The binder covered a mostly helical surface of a DUF4376 domain-containing protein from Accumulibacter sp. Along this surface, small alanines and glycines lay among larger aliphatic and aromatic side chains, with glutamines and lysines toward the edges. The binder was a 67-residue minibinder that laid two helices against it. All structures and binding effects described here came from computation, and none was measured.

Target sequence: MRYAFFSGGRIDSAHDDDTIGELPAGAVALSDSQWENRFALRMQSGQLVACSPQDLLTLAEAKAQQIGVLAASYQSAILQPVTFTSQAGVAKSYQSDPQTVANLQAMIAAFTSAKATPTGFYWVAADNSQVPFSFADLLGLAAALGAQGWSAFQHLQTQKAAVLAASTVAAVLSVTW

Starting binder sequence: DDDDDDDDDDIQQFQMQMMPLMIAAFRVEESMDKDDDDGDDDDADIRKIIDEMFKMMDEMMYMLKNQ

Backbone model:
């Protein structure tokens, strides 16, 4: 069964559950067509109506929504693998997740006094290959990770400023990642 | 209307994400400044990378000071 809950005339949640025989209390059944367009549905005077999202947003609501969309795009961007070429000339992509960043910082700290990695030391690329890494390579990867995060953050701030400066809902919604 | 918080969460998240990398860069720089070993020349590649990281950090600090 496909159904949704509404609060304040707006969709609160939508569910596609084939295991139930009857609707939960307060649920509104959706046809296949309504399900496909569920985010444009509103409850007005006890009836489901399809409206453009723009027609139902104030300017302030549009700005808050779009800033949220841009923040999610930023978080996705900083999780993308980073390309980096080692001193030995091996070009690979490396994971940029927080655990990898923490591990990288720990390895840099461990080798900072010697400014050298042990014989046979390697870093694992996103394709699971083992790449020989010098101490300079650990720092170079850290710099590449930092550059990706900084670039994404600057873009986020630029796009947020454009959202805040816009004077119409259409202009707000046109500010994309 | 009770939700009037500004959105400094992304700034705080950015600062927390960059902090491990910034700490690492500071410690390496400090180690290079204190290292007077007669048989241990600074790796020019290490110095170049550290200088680039500090330049990027200066740009971050300027932006976060908010102009």

Each trial mutated the working design, meaning the best binder so far, and was compared with it. Positions up to 67 below are the binder's, and all higher numbers are the target's.

Trial 1 made M56T in helix 2, a predicted loss. The methionine had lain across target G146, A147 and W150, whereas threonine reached only W150. A long, flexible side chain probably covered these small residues better than a short, branched one.

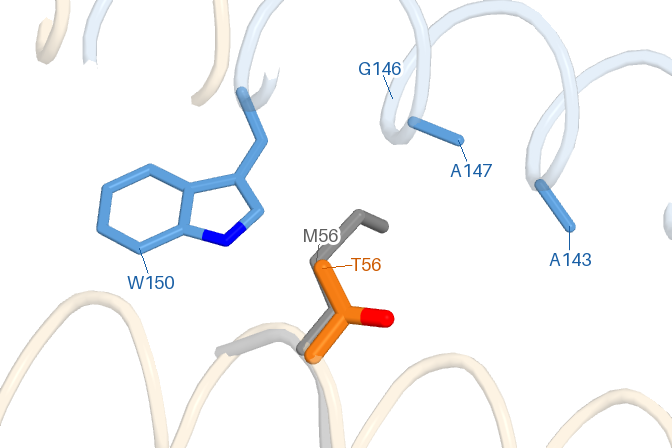
M56T beside target G146, A147 and W150, with the old side chain in gray, the new one in orange and target residues in blue. In every panel, a dashed line is a polar contact in that particular model; the text follows the consensus of the predictions, so the two can differ.

In trial 2, F14L in helix 1 was disfavored by the calculation. Leucine still touched target W150 and F153, but presumably matched their rings less well than phenylalanine had. Nearby, binder Q13 lost its hydrogen bond to Q75.

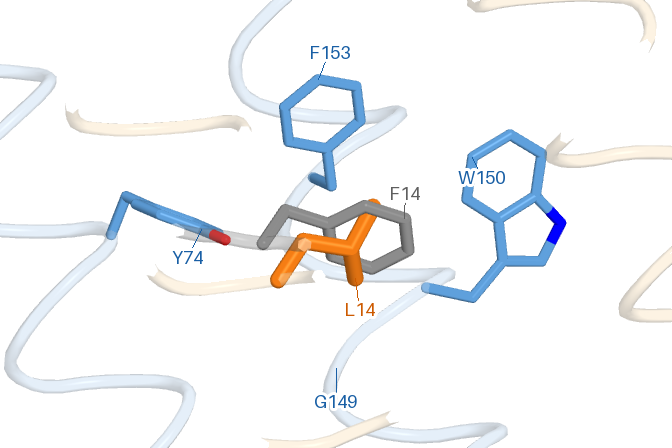
F14L with target Y74, G149, W150 and F153.

Trial 3 combined Q17N, M18F, I49L and E59M, for a large predicted loss. In helix 1, Q17 had hydrogen-bonded to target Y74 and M18 had covered G146. In helix 2, I49 had rested on A136, L139 and G140, and E59 on W150. The variant could not be placed reliably on the target, and no single mutation could be blamed.

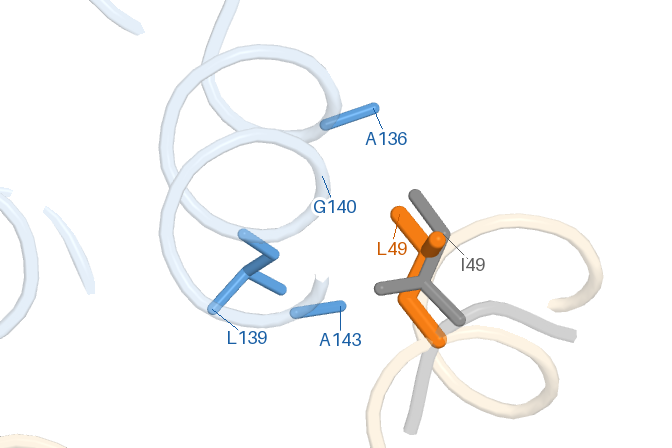
I49L with target A136, L139, G140 and A143.

M63F, late in helix 2, gave a predicted gain in trial 4. Like the methionine, phenylalanine met target W150, F153 and Q157, though it missed Q154 in this model. The benefit likely came from setting a rigid ring against an aromatic patch. This variant became the working design.

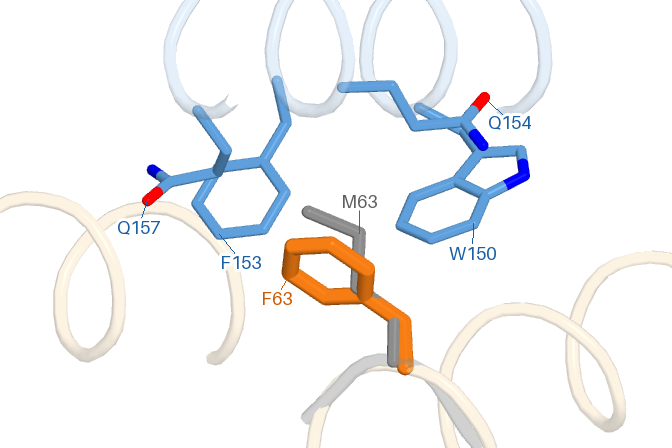
M63F with target W150, F153, Q154 and Q157.

The calculation disfavored D10P, in helix 1, in trial 5. Proline kept the contact with target L156 and reached Y74, but gave up the aspartate's salt bridge to K160. Losing that charge pair, perhaps along with proline's strain on a helix, could explain the result.

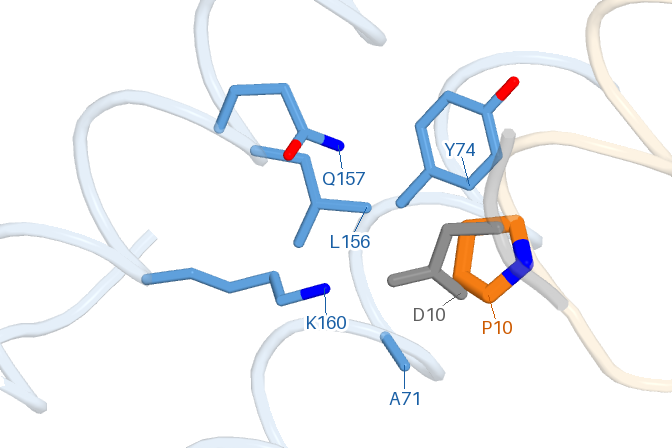
D10P with target Y74, L156, Q157 and K160.

Trial 6 tested D41E, which left the prediction essentially unchanged. Neither acid made lasting contact with the target from this loop between the helices, so the change was not kept.

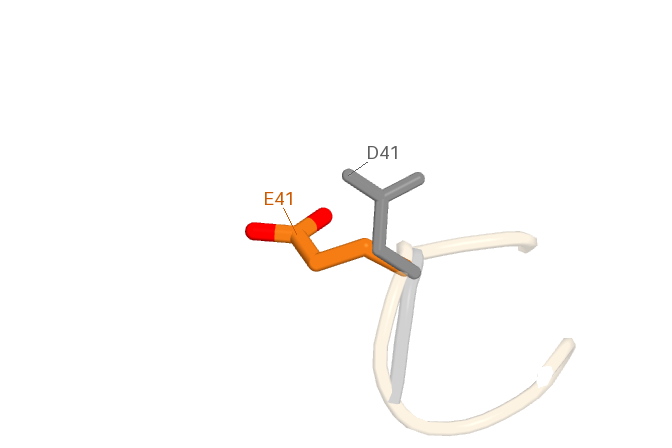
D41E, with no target residue close enough to be drawn.

V28I in helix 1 was neutral in the calculation for trial 7. Isoleucine sat against target T112, F135 and L139, as valine had. Binder M53 gained contact with L139 while I46 and I50 lost it, suggesting that the extra carbon merely redistributed the packing. Valine stayed.

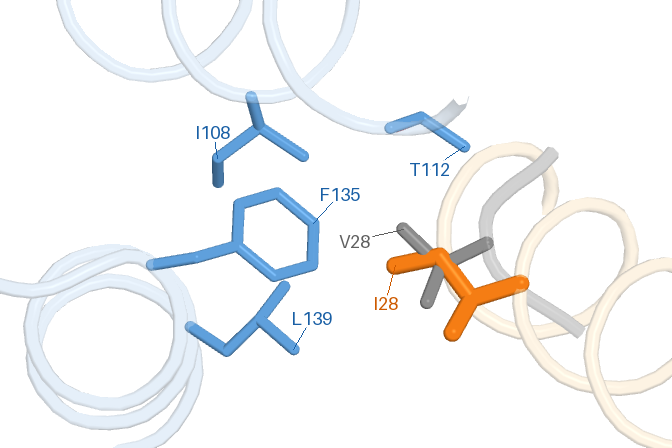
V28I with target I108, T112, F135 and L139.

In trial 8, M60Y in helix 2 brought a large predicted loss. Methionine had leaned on target W150, and with tyrosine no dependable binding arrangement emerged. A stiff ring tipped with a hydroxyl may not have fitted where methionine could bend.

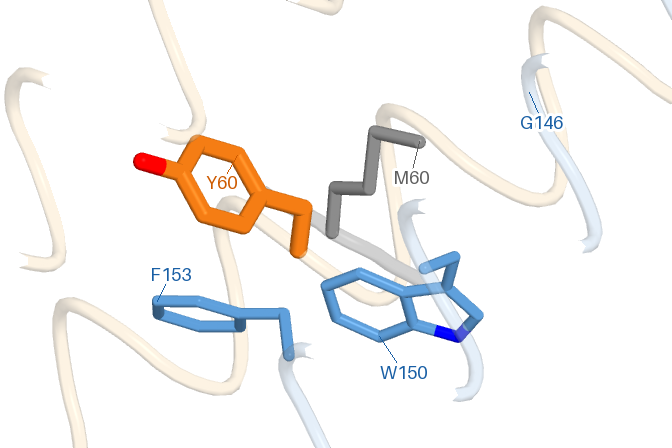
M60Y with target G146, W150 and F153.

Trial 9, Q13L in helix 1, made no clear difference to the prediction. A hydrogen bond to target Q75 gave way to nonpolar contact with Y74, Q75 and I78. The two kinds of interaction seemed to be worth about the same, and glutamine was retained.

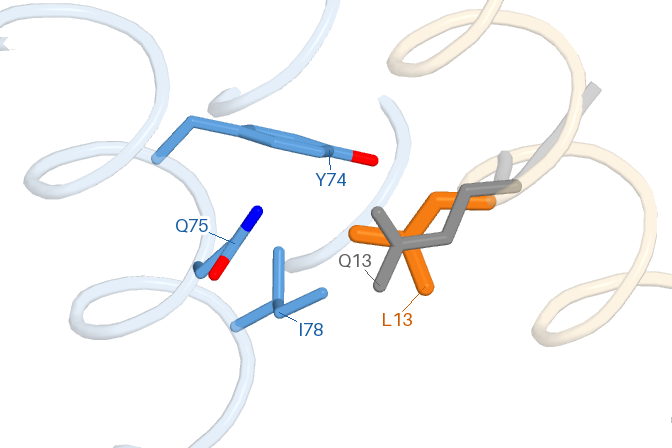
Q13L with target Y74, Q75 and I78.

Together, M32L, D45P, I46V and F63I were disfavored by the calculation in trial 10. L32 and V46 kept their predecessors' target partners, but P45 dropped the hydrogen bond to Q87, and I63 held W150 while losing F153 and Q157. The salt bridge from binder D35 to K115 also disappeared. Any of these changes could have contributed.

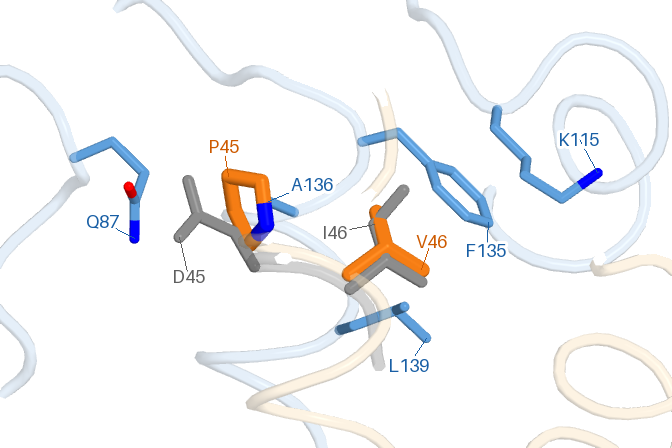
I46V and D45P with target Q87, K115, F135, A136 and L139.

Trial 11 introduced V28S, and the predicted loss was large. Serine retained target L139 but not T112 or F135, and binder S31, D35 and I46 also lost contacts. Given that isoleucine was tolerated, this site appeared to need enough nonpolar bulk to fill it and steady its neighbors.

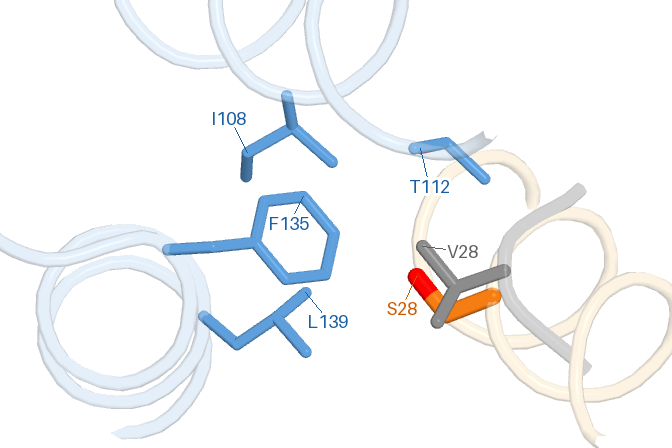
V28S with target I108, T112, F135 and L139.

The prediction held level for D35Q, late in helix 1, in trial 12. The salt bridge to target K115 became a hydrogen bond, while binder S31 lost its bond to the T112 backbone. A neutral polar partner apparently served this lysine about as well, and the aspartate remained.

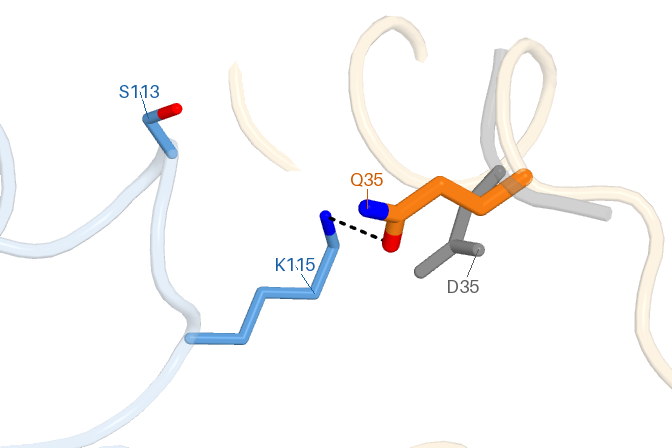
D35Q with target S113 and K115.

M18K, in trial 13, was strongly disfavored by the calculation. The methionine in helix 1 had covered target G146, and the lysine variant found no trustworthy placement. Glycine has no side chain to pair with a charge, so burying lysine against it was probably costly.

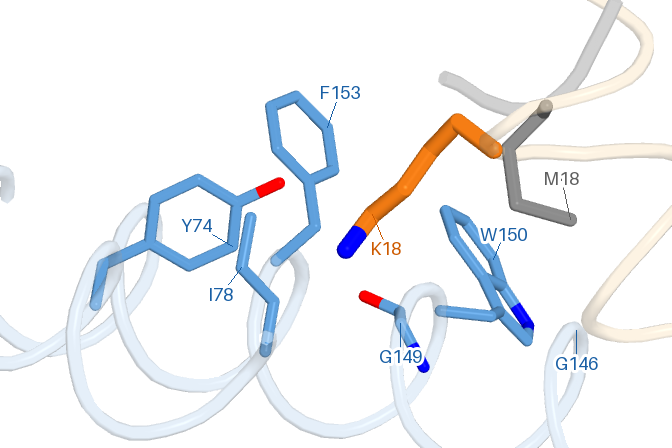
M18K, laid onto the earlier design's pose, with target G146, G149, W150 and F153.

Trial 14 made I11N in helix 1 and produced a predicted loss. Isoleucine had rested against target F153, which asparagine only grazed, and hydrogen bonds from binder Q13 and S31 vanished too. A polar amide was likely a poor cover for the aromatic ring.

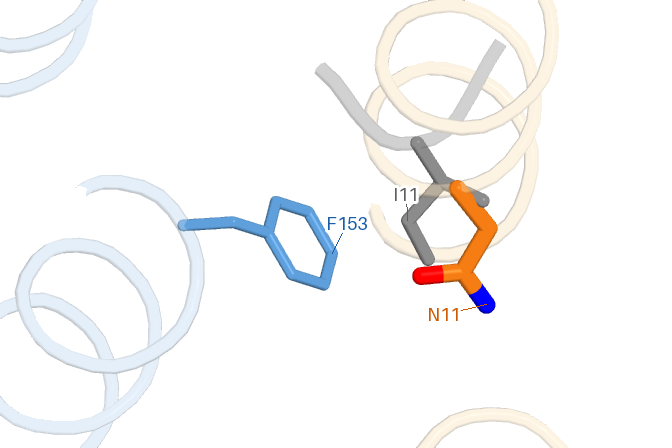
I11N with target F153.

In trial 15, R27Q in helix 1 was favored by the calculation. Arginine had only brushed target T112, and glutamine was similarly distant from A109 and T112. Elsewhere, binder Q17 picked up I78 and P20 picked up V101, while V28 lost T112. These shifts did not clearly explain the result. The mutation joined M63F in the working design.

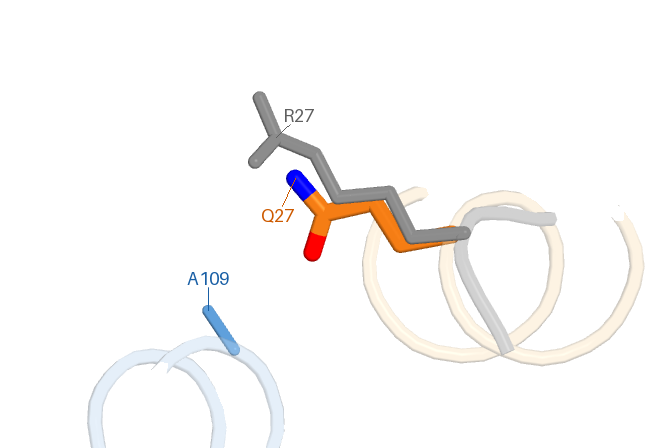
R27Q with target A109.

S31V in helix 1 gave neither a predicted gain nor a loss in trial 16. Serine's hydrogen bonds to target K115 and the T112 backbone were replaced by packing on the same residues. Binder D43 formed a salt bridge to K115 as M32 moved off it. The exchanges seemed to cancel, and serine was kept.

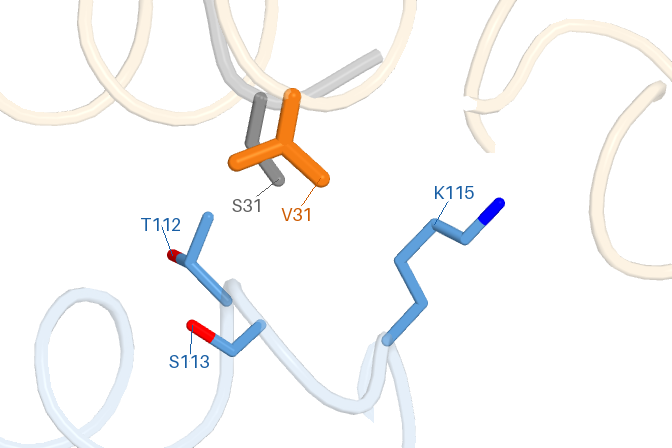
S31V with target T112, S113 and K115.

Trial 17 grouped D8Q, F14Y, Q17W and D45S, resulting in a large predicted loss. Position 8 stayed clear of the target, and S45 preserved the hydrogen bond to Q87. W17 extended beyond I78 to L145, G146 and G149, while Y14 lost G149 and binder I11 lost F153. Crowding by the larger rings was plausible, though neither was tested alone.

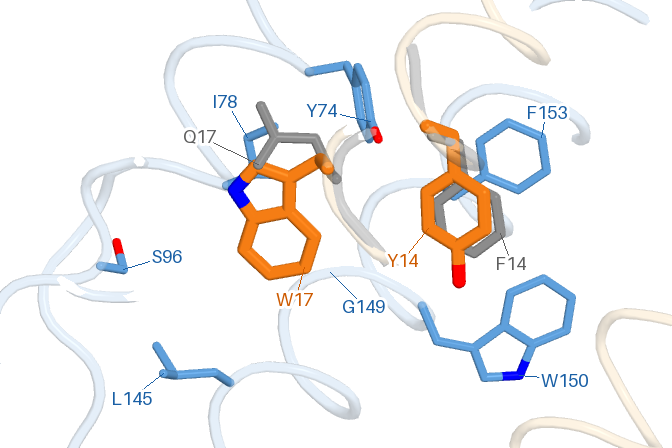
Q17W and F14Y with target Y74, I78, L145, G149, W150 and F153.

For trial 18, L21I, D37E, I46Q and Q67L together yielded a predicted gain. In helix 1, I21 kept target L145 but let go of V101 and A142, and position 37 remained out of contact. Q46 still packed on F135, A136 and L139, and now hydrogen-bonded to the K115 backbone. At the C-terminus, L67 settled on F153 and Q157, where glutamine had scarcely reached Q157. The new bond and the added aromatic cover were plausible causes, but neither was isolated. All four mutations were carried forward.

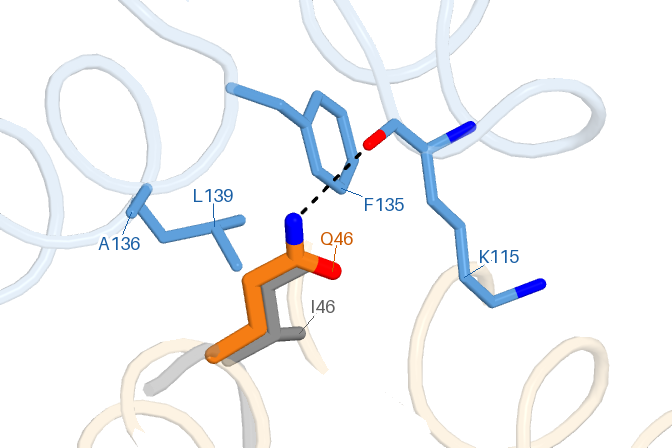
I46Q with target K115, F135, A136 and L139.

The best design overall thus carried L21I, R27Q, D37E, I46Q, M63F and Q67L. It showed a large predicted gain over the start, with a confidently modelled interface.

Final binder sequence: DDDDDDDDDDIQQFQMQMMPIMIAAFQVEESMDKDDEDGDDDDADQRKIIDEMFKMMDEMMYFLKNL

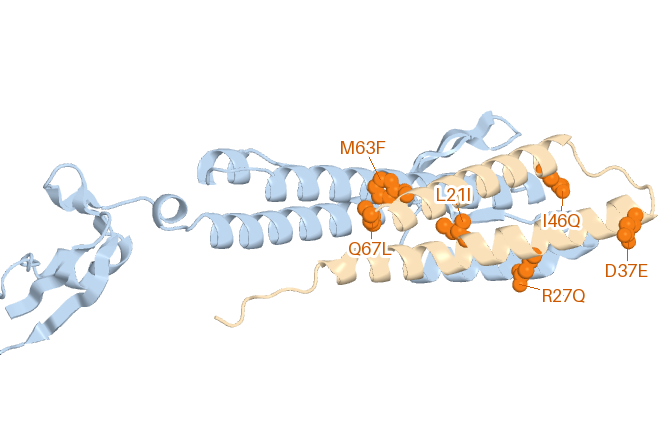
The whole final complex, with the target in pale blue, the binder in pale orange and side chains that differ from the start as orange spheres.

Overall, the predictions favored close nonpolar cover of two target regions. Around W150 and F153, they preferred phenylalanine at binder positions 14 and 63, isoleucine at 11, and flexible methionines at 18, 56 and 60, with those at 18 and 56 lying over G146. Around F135 and L139, they called for valine or isoleucine at 28. Glutamine at 46 and leucine at 67 were supported only as part of a group.

At the edges, the predictions favored aspartate at binder position 10, facing target K160, and glutamine over arginine at 27, while positions 13, 31, 35 and 41 each tolerated the alternative tried. The changes most strongly disfavored on their own were a charge at 18, a tyrosine at 60 and a small polar residue at 28. Smaller or more polar side chains at 11, 14 and 56, and proline at 10, also carried a predicted cost.